Engineer: The target is a DUF3168 domain-containing protein, with this sequence: MIPVPYTTQDIAVAELEAAVEVPVSTEMPQPRPSQHIVLSRIGGGPRSIATNDPRFLIECYAPDALEAEALAEKAQHAWVHLRGNGIVRGYTDNNLAPYPSPDVEHTRFQFTGALKLRL

The starting design is a 69-residue minibinder: SKEEFEKFMKEIANEILDIMEKEIDKVEEENKGEDEEVVNKIIDEKDKIADEKIAILEKIMKKILKEMQ

Where do they meet?

Analyst: Every structure and binding effect here is a computational prediction, not a measurement. The binder's two helices cover a positively charged site. Its D18 and E21 pair with target R118, its D25 and E28 with target R83, and its D44, D47 and D51 with the target's R89/K116 patch. Binder A13, E58 and M61 gather around I49 in a target loop.

Engineer: Is the K10R/D47A variant predicted to be the better binder here?

Analyst: No, predicted comparable. Binder R10 hydrogen-bonds to the target backbone at I49 instead of L119. Binder A47 still touches target R89, but loses aspartate's salt bridges to R89 and K116 and its hydrogen bond to Y91. A new bridge from binder D51 to target R47 may compensate. The start remains the running best.

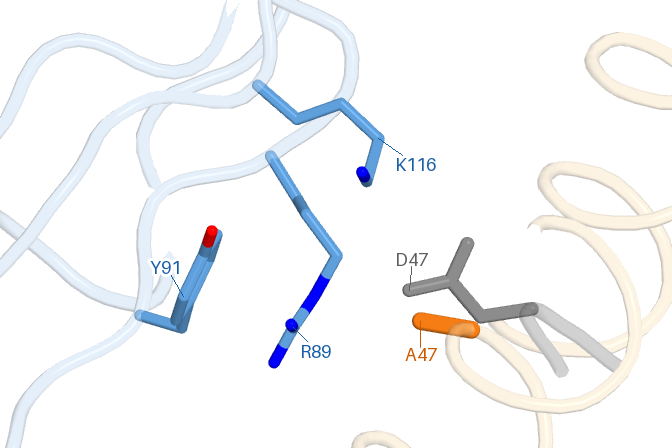
D47A beside target R89, Y91 and K116, with the old side chain gray, the new one orange and target residues blue. In every panel, a dashed line is a polar contact in that particular model; the discussion ignores those that don't recur across predictions.

Engineer: Is the D18F/E58V variant a stronger binder?

Analyst: No, it's predicted to be weaker, and is dropped. Binder F18 only grazes target R118, where aspartate makes a salt bridge. Binder V58 stays against target I49 but cannot hydrogen-bond to its backbone as glutamate does, and loses contact with target S48. Either replacement could be responsible.

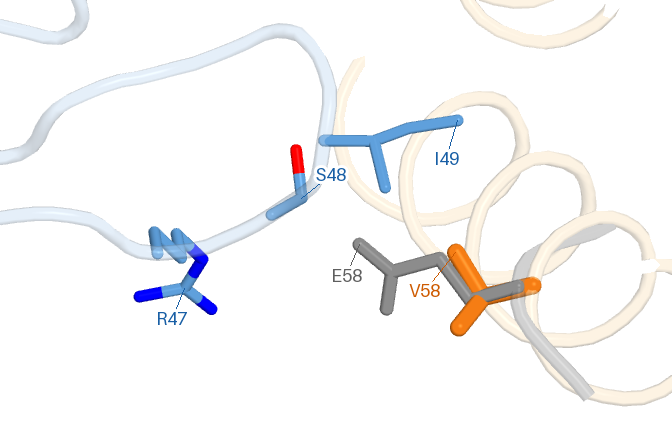
E58V with target R47, S48 and I49.

Engineer: Any binding benefit from I60Q?

Analyst: No predicted benefit, no harm. Neither isoleucine nor the more polar glutamine keeps contact with the target from this spot in the second helix. The running best is unchanged.

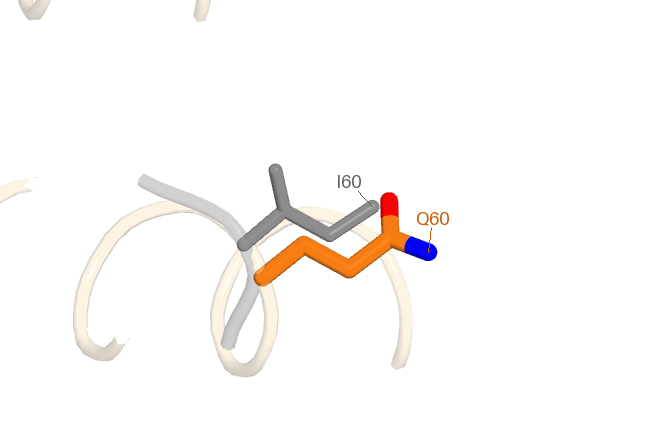
I60Q, with no target residue near enough to show.

Engineer: Tell me whether I43L affects how the binder binds the target.

Analyst: It doesn't appear to in the predictions. Leucine, like the similarly sized isoleucine, rests against target R89. Binder I24 gains contact with target R83 and R89, and the backbone of binder N40 hydrogen-bonds to R89, without evident advantage. I43 stays.

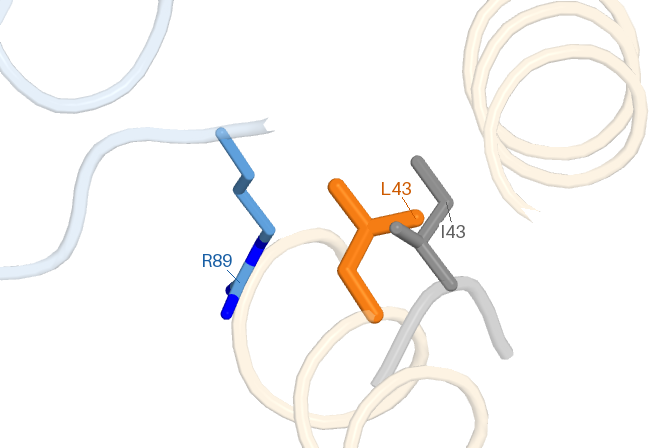
I43L next to target R89.

Engineer: Should Q69N be avoided?

Analyst: Not necessarily; it's predicted to be neutral, though it isn't carried forward. It shortens the binder's terminal side chain, and neither amide steadily engages the target.

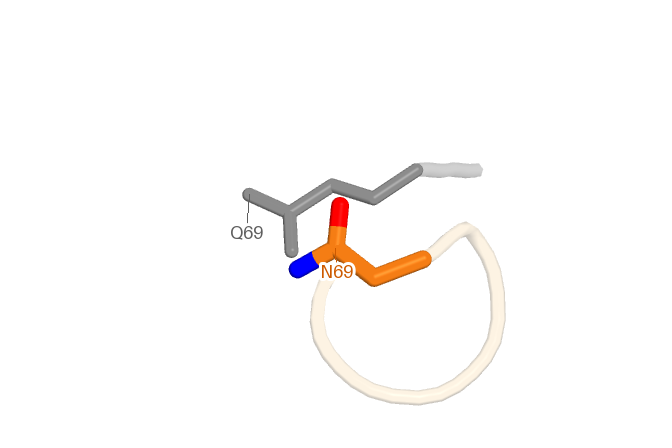
Q69N, with no target residue within drawing range.

Engineer: Does N14Q sacrifice binding strength?

Analyst: No, predicted strength is preserved. This first-helix position keeps its hydrogen bonds to target R118, and the longer glutamine also reaches the target backbone at A50 and L119. Meanwhile binder E58 loses its hydrogen bond to target I49, perhaps offsetting that. The start is still the running best.

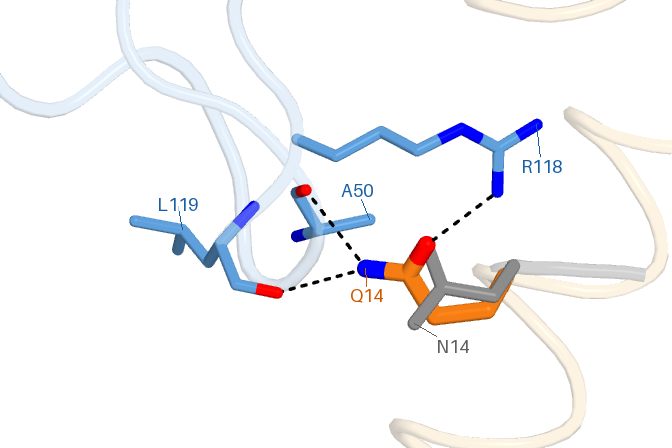
N14Q among target A50, R118 and L119.

Engineer: Is D51L/E58T predicted to make the better binder?

Analyst: No, predicted worse, so neither replacement is kept. Binder L51 leans on target R47 but forfeits aspartate's salt bridge to target K116. Binder T58 touches target I49, without glutamate's hydrogen bond there or its contact with target S48. Hydrogen bonds to target H81 and Y91 also disappear. Lost polar pairing is a plausible cause, but the trial doesn't separate the two replacements.

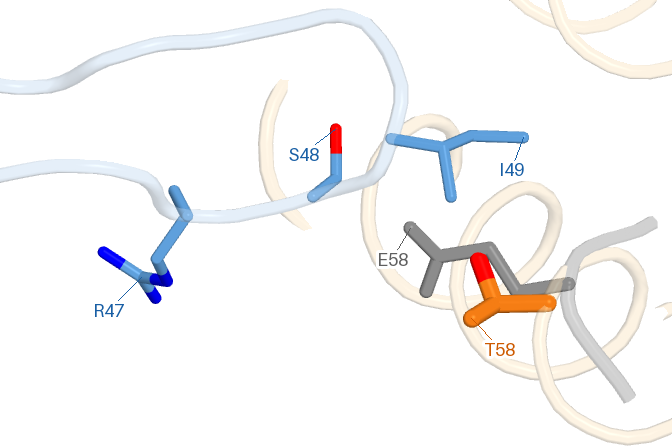
E58T alongside target R47, S48 and I49.

Engineer: Is the I43E variant a stronger binder?

Analyst: No, it's expected to bind about as well. A nonpolar contact with target R89 becomes a salt bridge, while binder E28 loses its bridge to target R83. Another acid facing this basic patch brings no apparent net gain, so I43 stays.

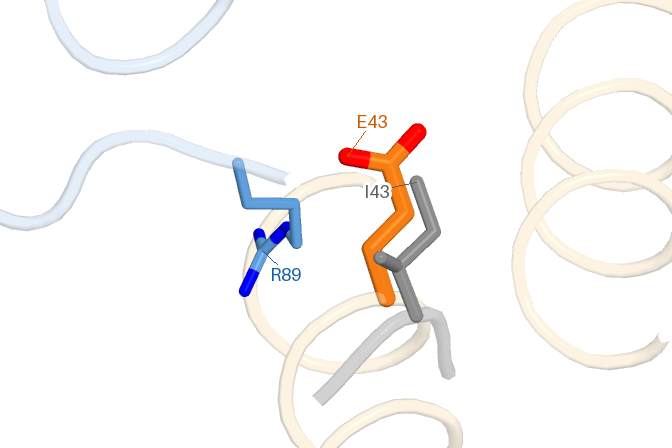
I43E next to target R89.

Engineer: Any binding benefit from D47Y?

Analyst: Neither benefit nor harm is predicted. Tyrosine gives up the salt bridges to target R89 and K116 and the hydrogen bond to Y91. Instead it lies against target V88 and R89 and bonds to the V88 backbone, possibly an even exchange. The running best keeps D47.

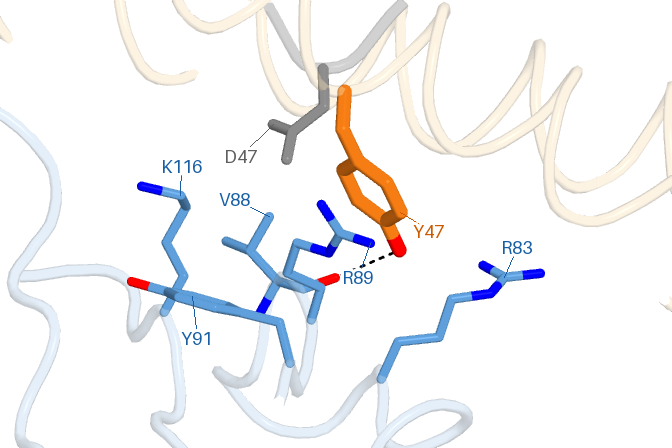
D47Y amid target R83, V88, R89, Y91 and K116.

Engineer: Tell me whether I56E affects binding.

Analyst: It isn't predicted to, and it isn't adopted. It adds a negative charge to the second helix, but neither side chain finds a lasting partner on the target.

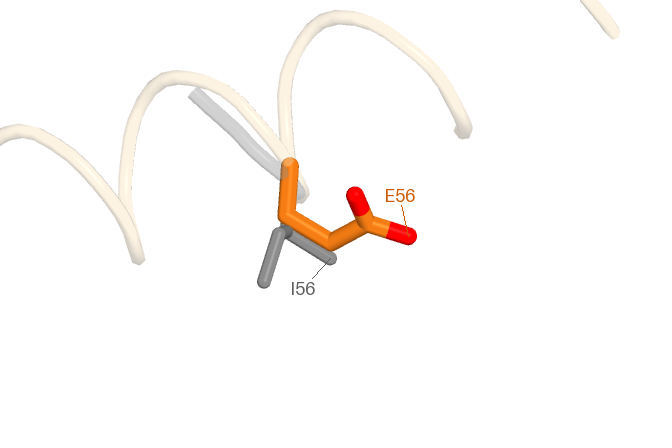
I56E, with no target residue close enough to appear.

Engineer: Should K48E/M61L be avoided?

Analyst: Not necessarily; the computed effect is neutral. Binder position 48 has no stable target contact with either charge. Binder L61 only brushes target I49, where the longer methionine sits snugly, and that loosening seems tolerated. Neither replacement is kept.

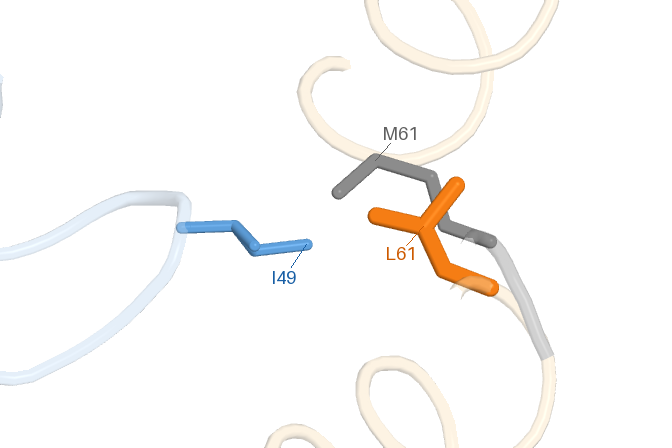
M61L near target I49.

Engineer: Does D47Q/E58W sacrifice binding strength?

Analyst: No, modelled strength is preserved. Binder Q47 loses aspartate's salt bridges, but hydrogen-bonds to target R89 and touches Y91 and K116. Binder W58 loses the bond to the target backbone, yet covers both S48 and I49 as glutamate does. That hints that reach matters at 58, although valine, threonine and tryptophan each come with another replacement. The start remains the running best.

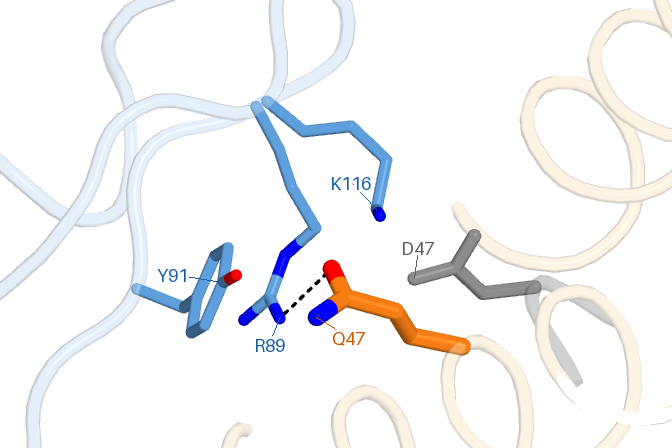
D47Q with target R89, Y91 and K116.

Engineer: Is the E21K variant predicted to be the better binder?

Analyst: No, predicted comparable. Reversing this first-helix charge removes the salt bridge to target R118, and lysine settles against target R83. Binder D18 still pairs with R118, which may cushion the loss. E21 stays.

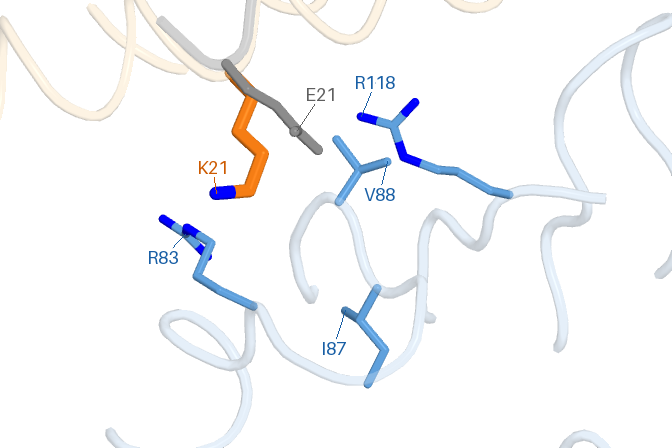
E21K among target R83, I87, V88 and R118.

Engineer: Is the E28K variant a stronger binder?

Analyst: Yes, predicted to be far stronger, and it becomes the running best. Glutamate's salt bridge from the first helix to target R83 gives way to a lysine that lies along target H81 and hydrogen-bonds to it. Elsewhere, binder E37 bonds to target N94, binder E21 meets target R83, and binder D47 nestles against target K116 while losing its bond to Y91.

Lysine's long chain and hydrogen-donating tip may suit the histidine and let the helices seat better. Charge complementarity alone would not suggest this outcome.

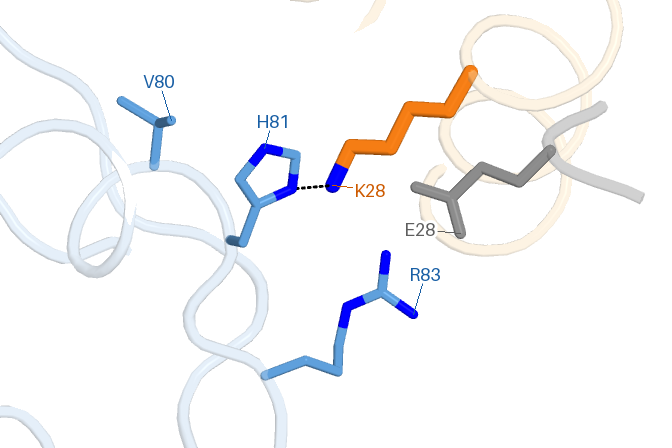
E28K beside target V80, H81 and R83.

Engineer: On top of E28K, any binding benefit from M20L/N40Q?

Analyst: Yes, a predicted benefit, and both join the running best. Binder L20 fits against target V88 and K116, which methionine only skims. In the second helix, N40 hardly reaches target R89, whereas Q40 hydrogen-bonds to it and contacts target V80. Binder I24 also meets R89, and the backbone of binder E21 bonds to target R83, though contacts from E21 to target V88 and from binder E36 to target H77 go. A branched hydrophobe and a longer amide may close gaps, but neither can be credited alone.

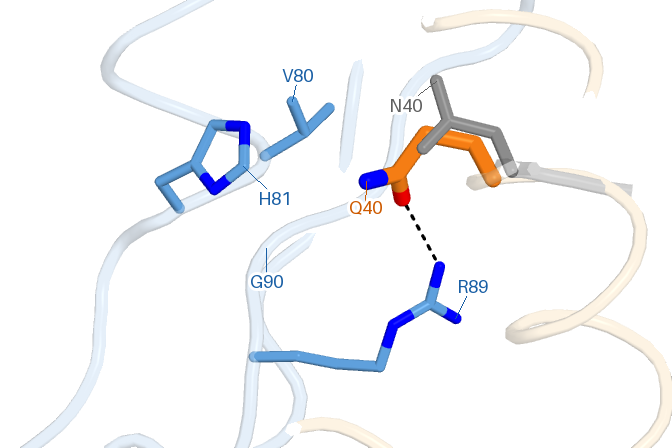
N40Q with target V80, H81, R89 and G90.

Engineer: Tell me whether N14Q affects binding on this new background.

Analyst: It doesn't appear to; the prediction is again about level. Glutamine keeps the hydrogen bonds to target R118 and adds one to the L119 backbone. Binder I54 gains contact with target A50, but binder K10 and E58 no longer rest against target L119 and S48, respectively. N14 stays.

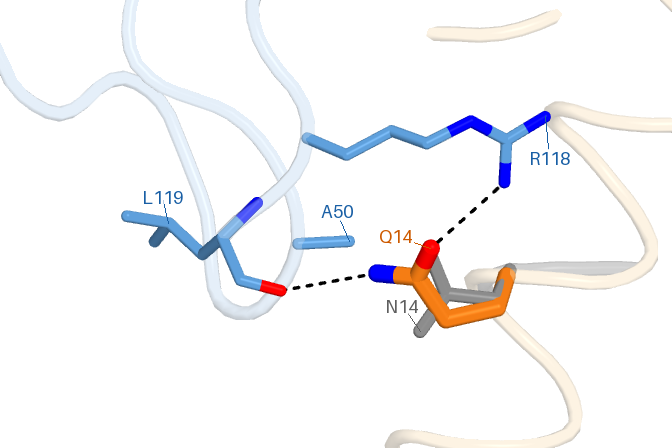
N14Q beside target A50, R118 and L119.

Engineer: Should K10Y/E21D be avoided?

Analyst: Yes, predicted binding drops, so the running best stands. Binder Y10 retains the bond to the backbone of target L119 but leans on A50 instead. The shorter D21 bridges to target R83 rather than R118, and binder N14 loses its backbone bond to R118. Binder K28 also ends up near the like-charged R83. A looser hold on R118 and that repulsion may contribute, with neither replacement isolated.

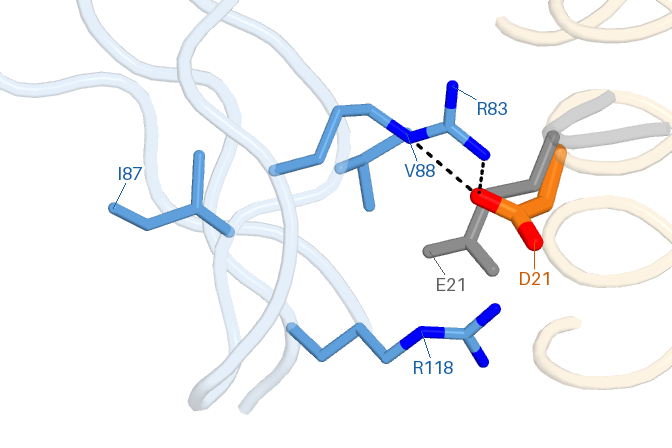
E21D amid target R83, I87, V88 and R118.

Engineer: Does E21R/I24Q sacrifice binding strength?

Analyst: Yes, a great deal of predicted strength is sacrificed, and the pair is discarded. Binder R21 touches target R83 and V88, but replaces a salt bridge with positive charge near both R83 and R118. Binder K28 approaches R83 too. Binder Q24 scarcely reaches target V88 and R89, losing isoleucine's firmer contact with R89. Repulsion is plausible, but E21K is neutral on the starting design, so arginine itself, the K28 background or I24Q may make the difference.

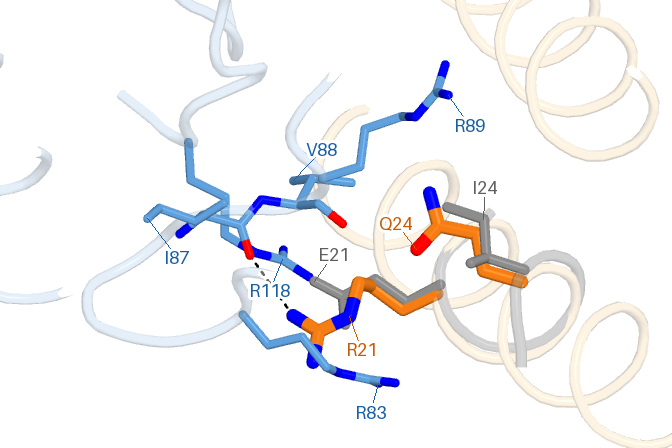
E21R/I24Q with target R83, I87, V88, R89 and R118.

Engineer: Which design is best overall?

Analyst: M20L/E28K/N40Q, predicted to bind far better than the start, with a confidently modelled interface. Its sequence is: SKEEFEKFMKEIANEILDILEKEIDKVKEENKGEDEEVVQKIIDEKDKIADEKIAILEKIMKKILKEMQ

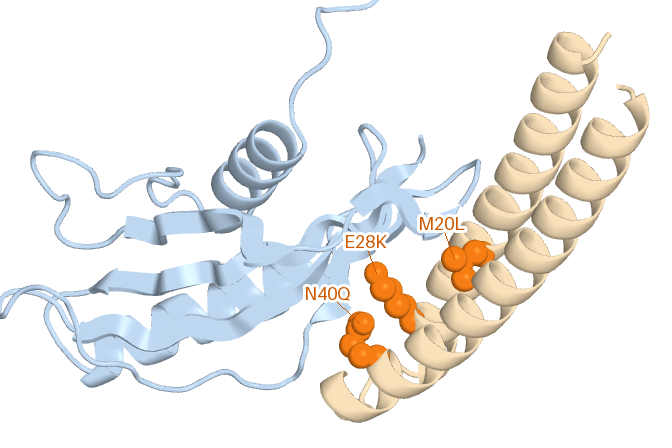
The whole final complex, with the target pale blue, the binder pale orange and the M20L/E28K/N40Q side chains as orange spheres.

Engineer: What does this target want from a binder?

Analyst: The predictions favor acids facing its basic residues, combined with a close fit around target V80, H81 and V88. In the best design, binder D18 and E21 pair with target R118, binder D25 with target R83, and binder D44, D47 and D51 with the target's R89, K116 and R47 cluster. The clearest gain comes from lysine at binder 28, against target H81. Leucine at binder 20 and glutamine at 40 help as a pair. Binder K10, N14 and L17 hold the target's R118/L119 end, binder I24 offers target R89 a nonpolar surface, and binder A13, E58 and M61 flank target I49.

Not every salt bridge seems necessary: binder 47 tolerates uncharged side chains, and an extra acid at 43 brings no predicted gain. Nor do the replacements outside the interface. The combinations to avoid, each tried only as a pair, are a short side chain at binder 58 with a hydrophobe replacing the acid at 18 or 51, a shorter acid at 21 with tyrosine at 10, and above all arginine at 21 with glutamine at 24.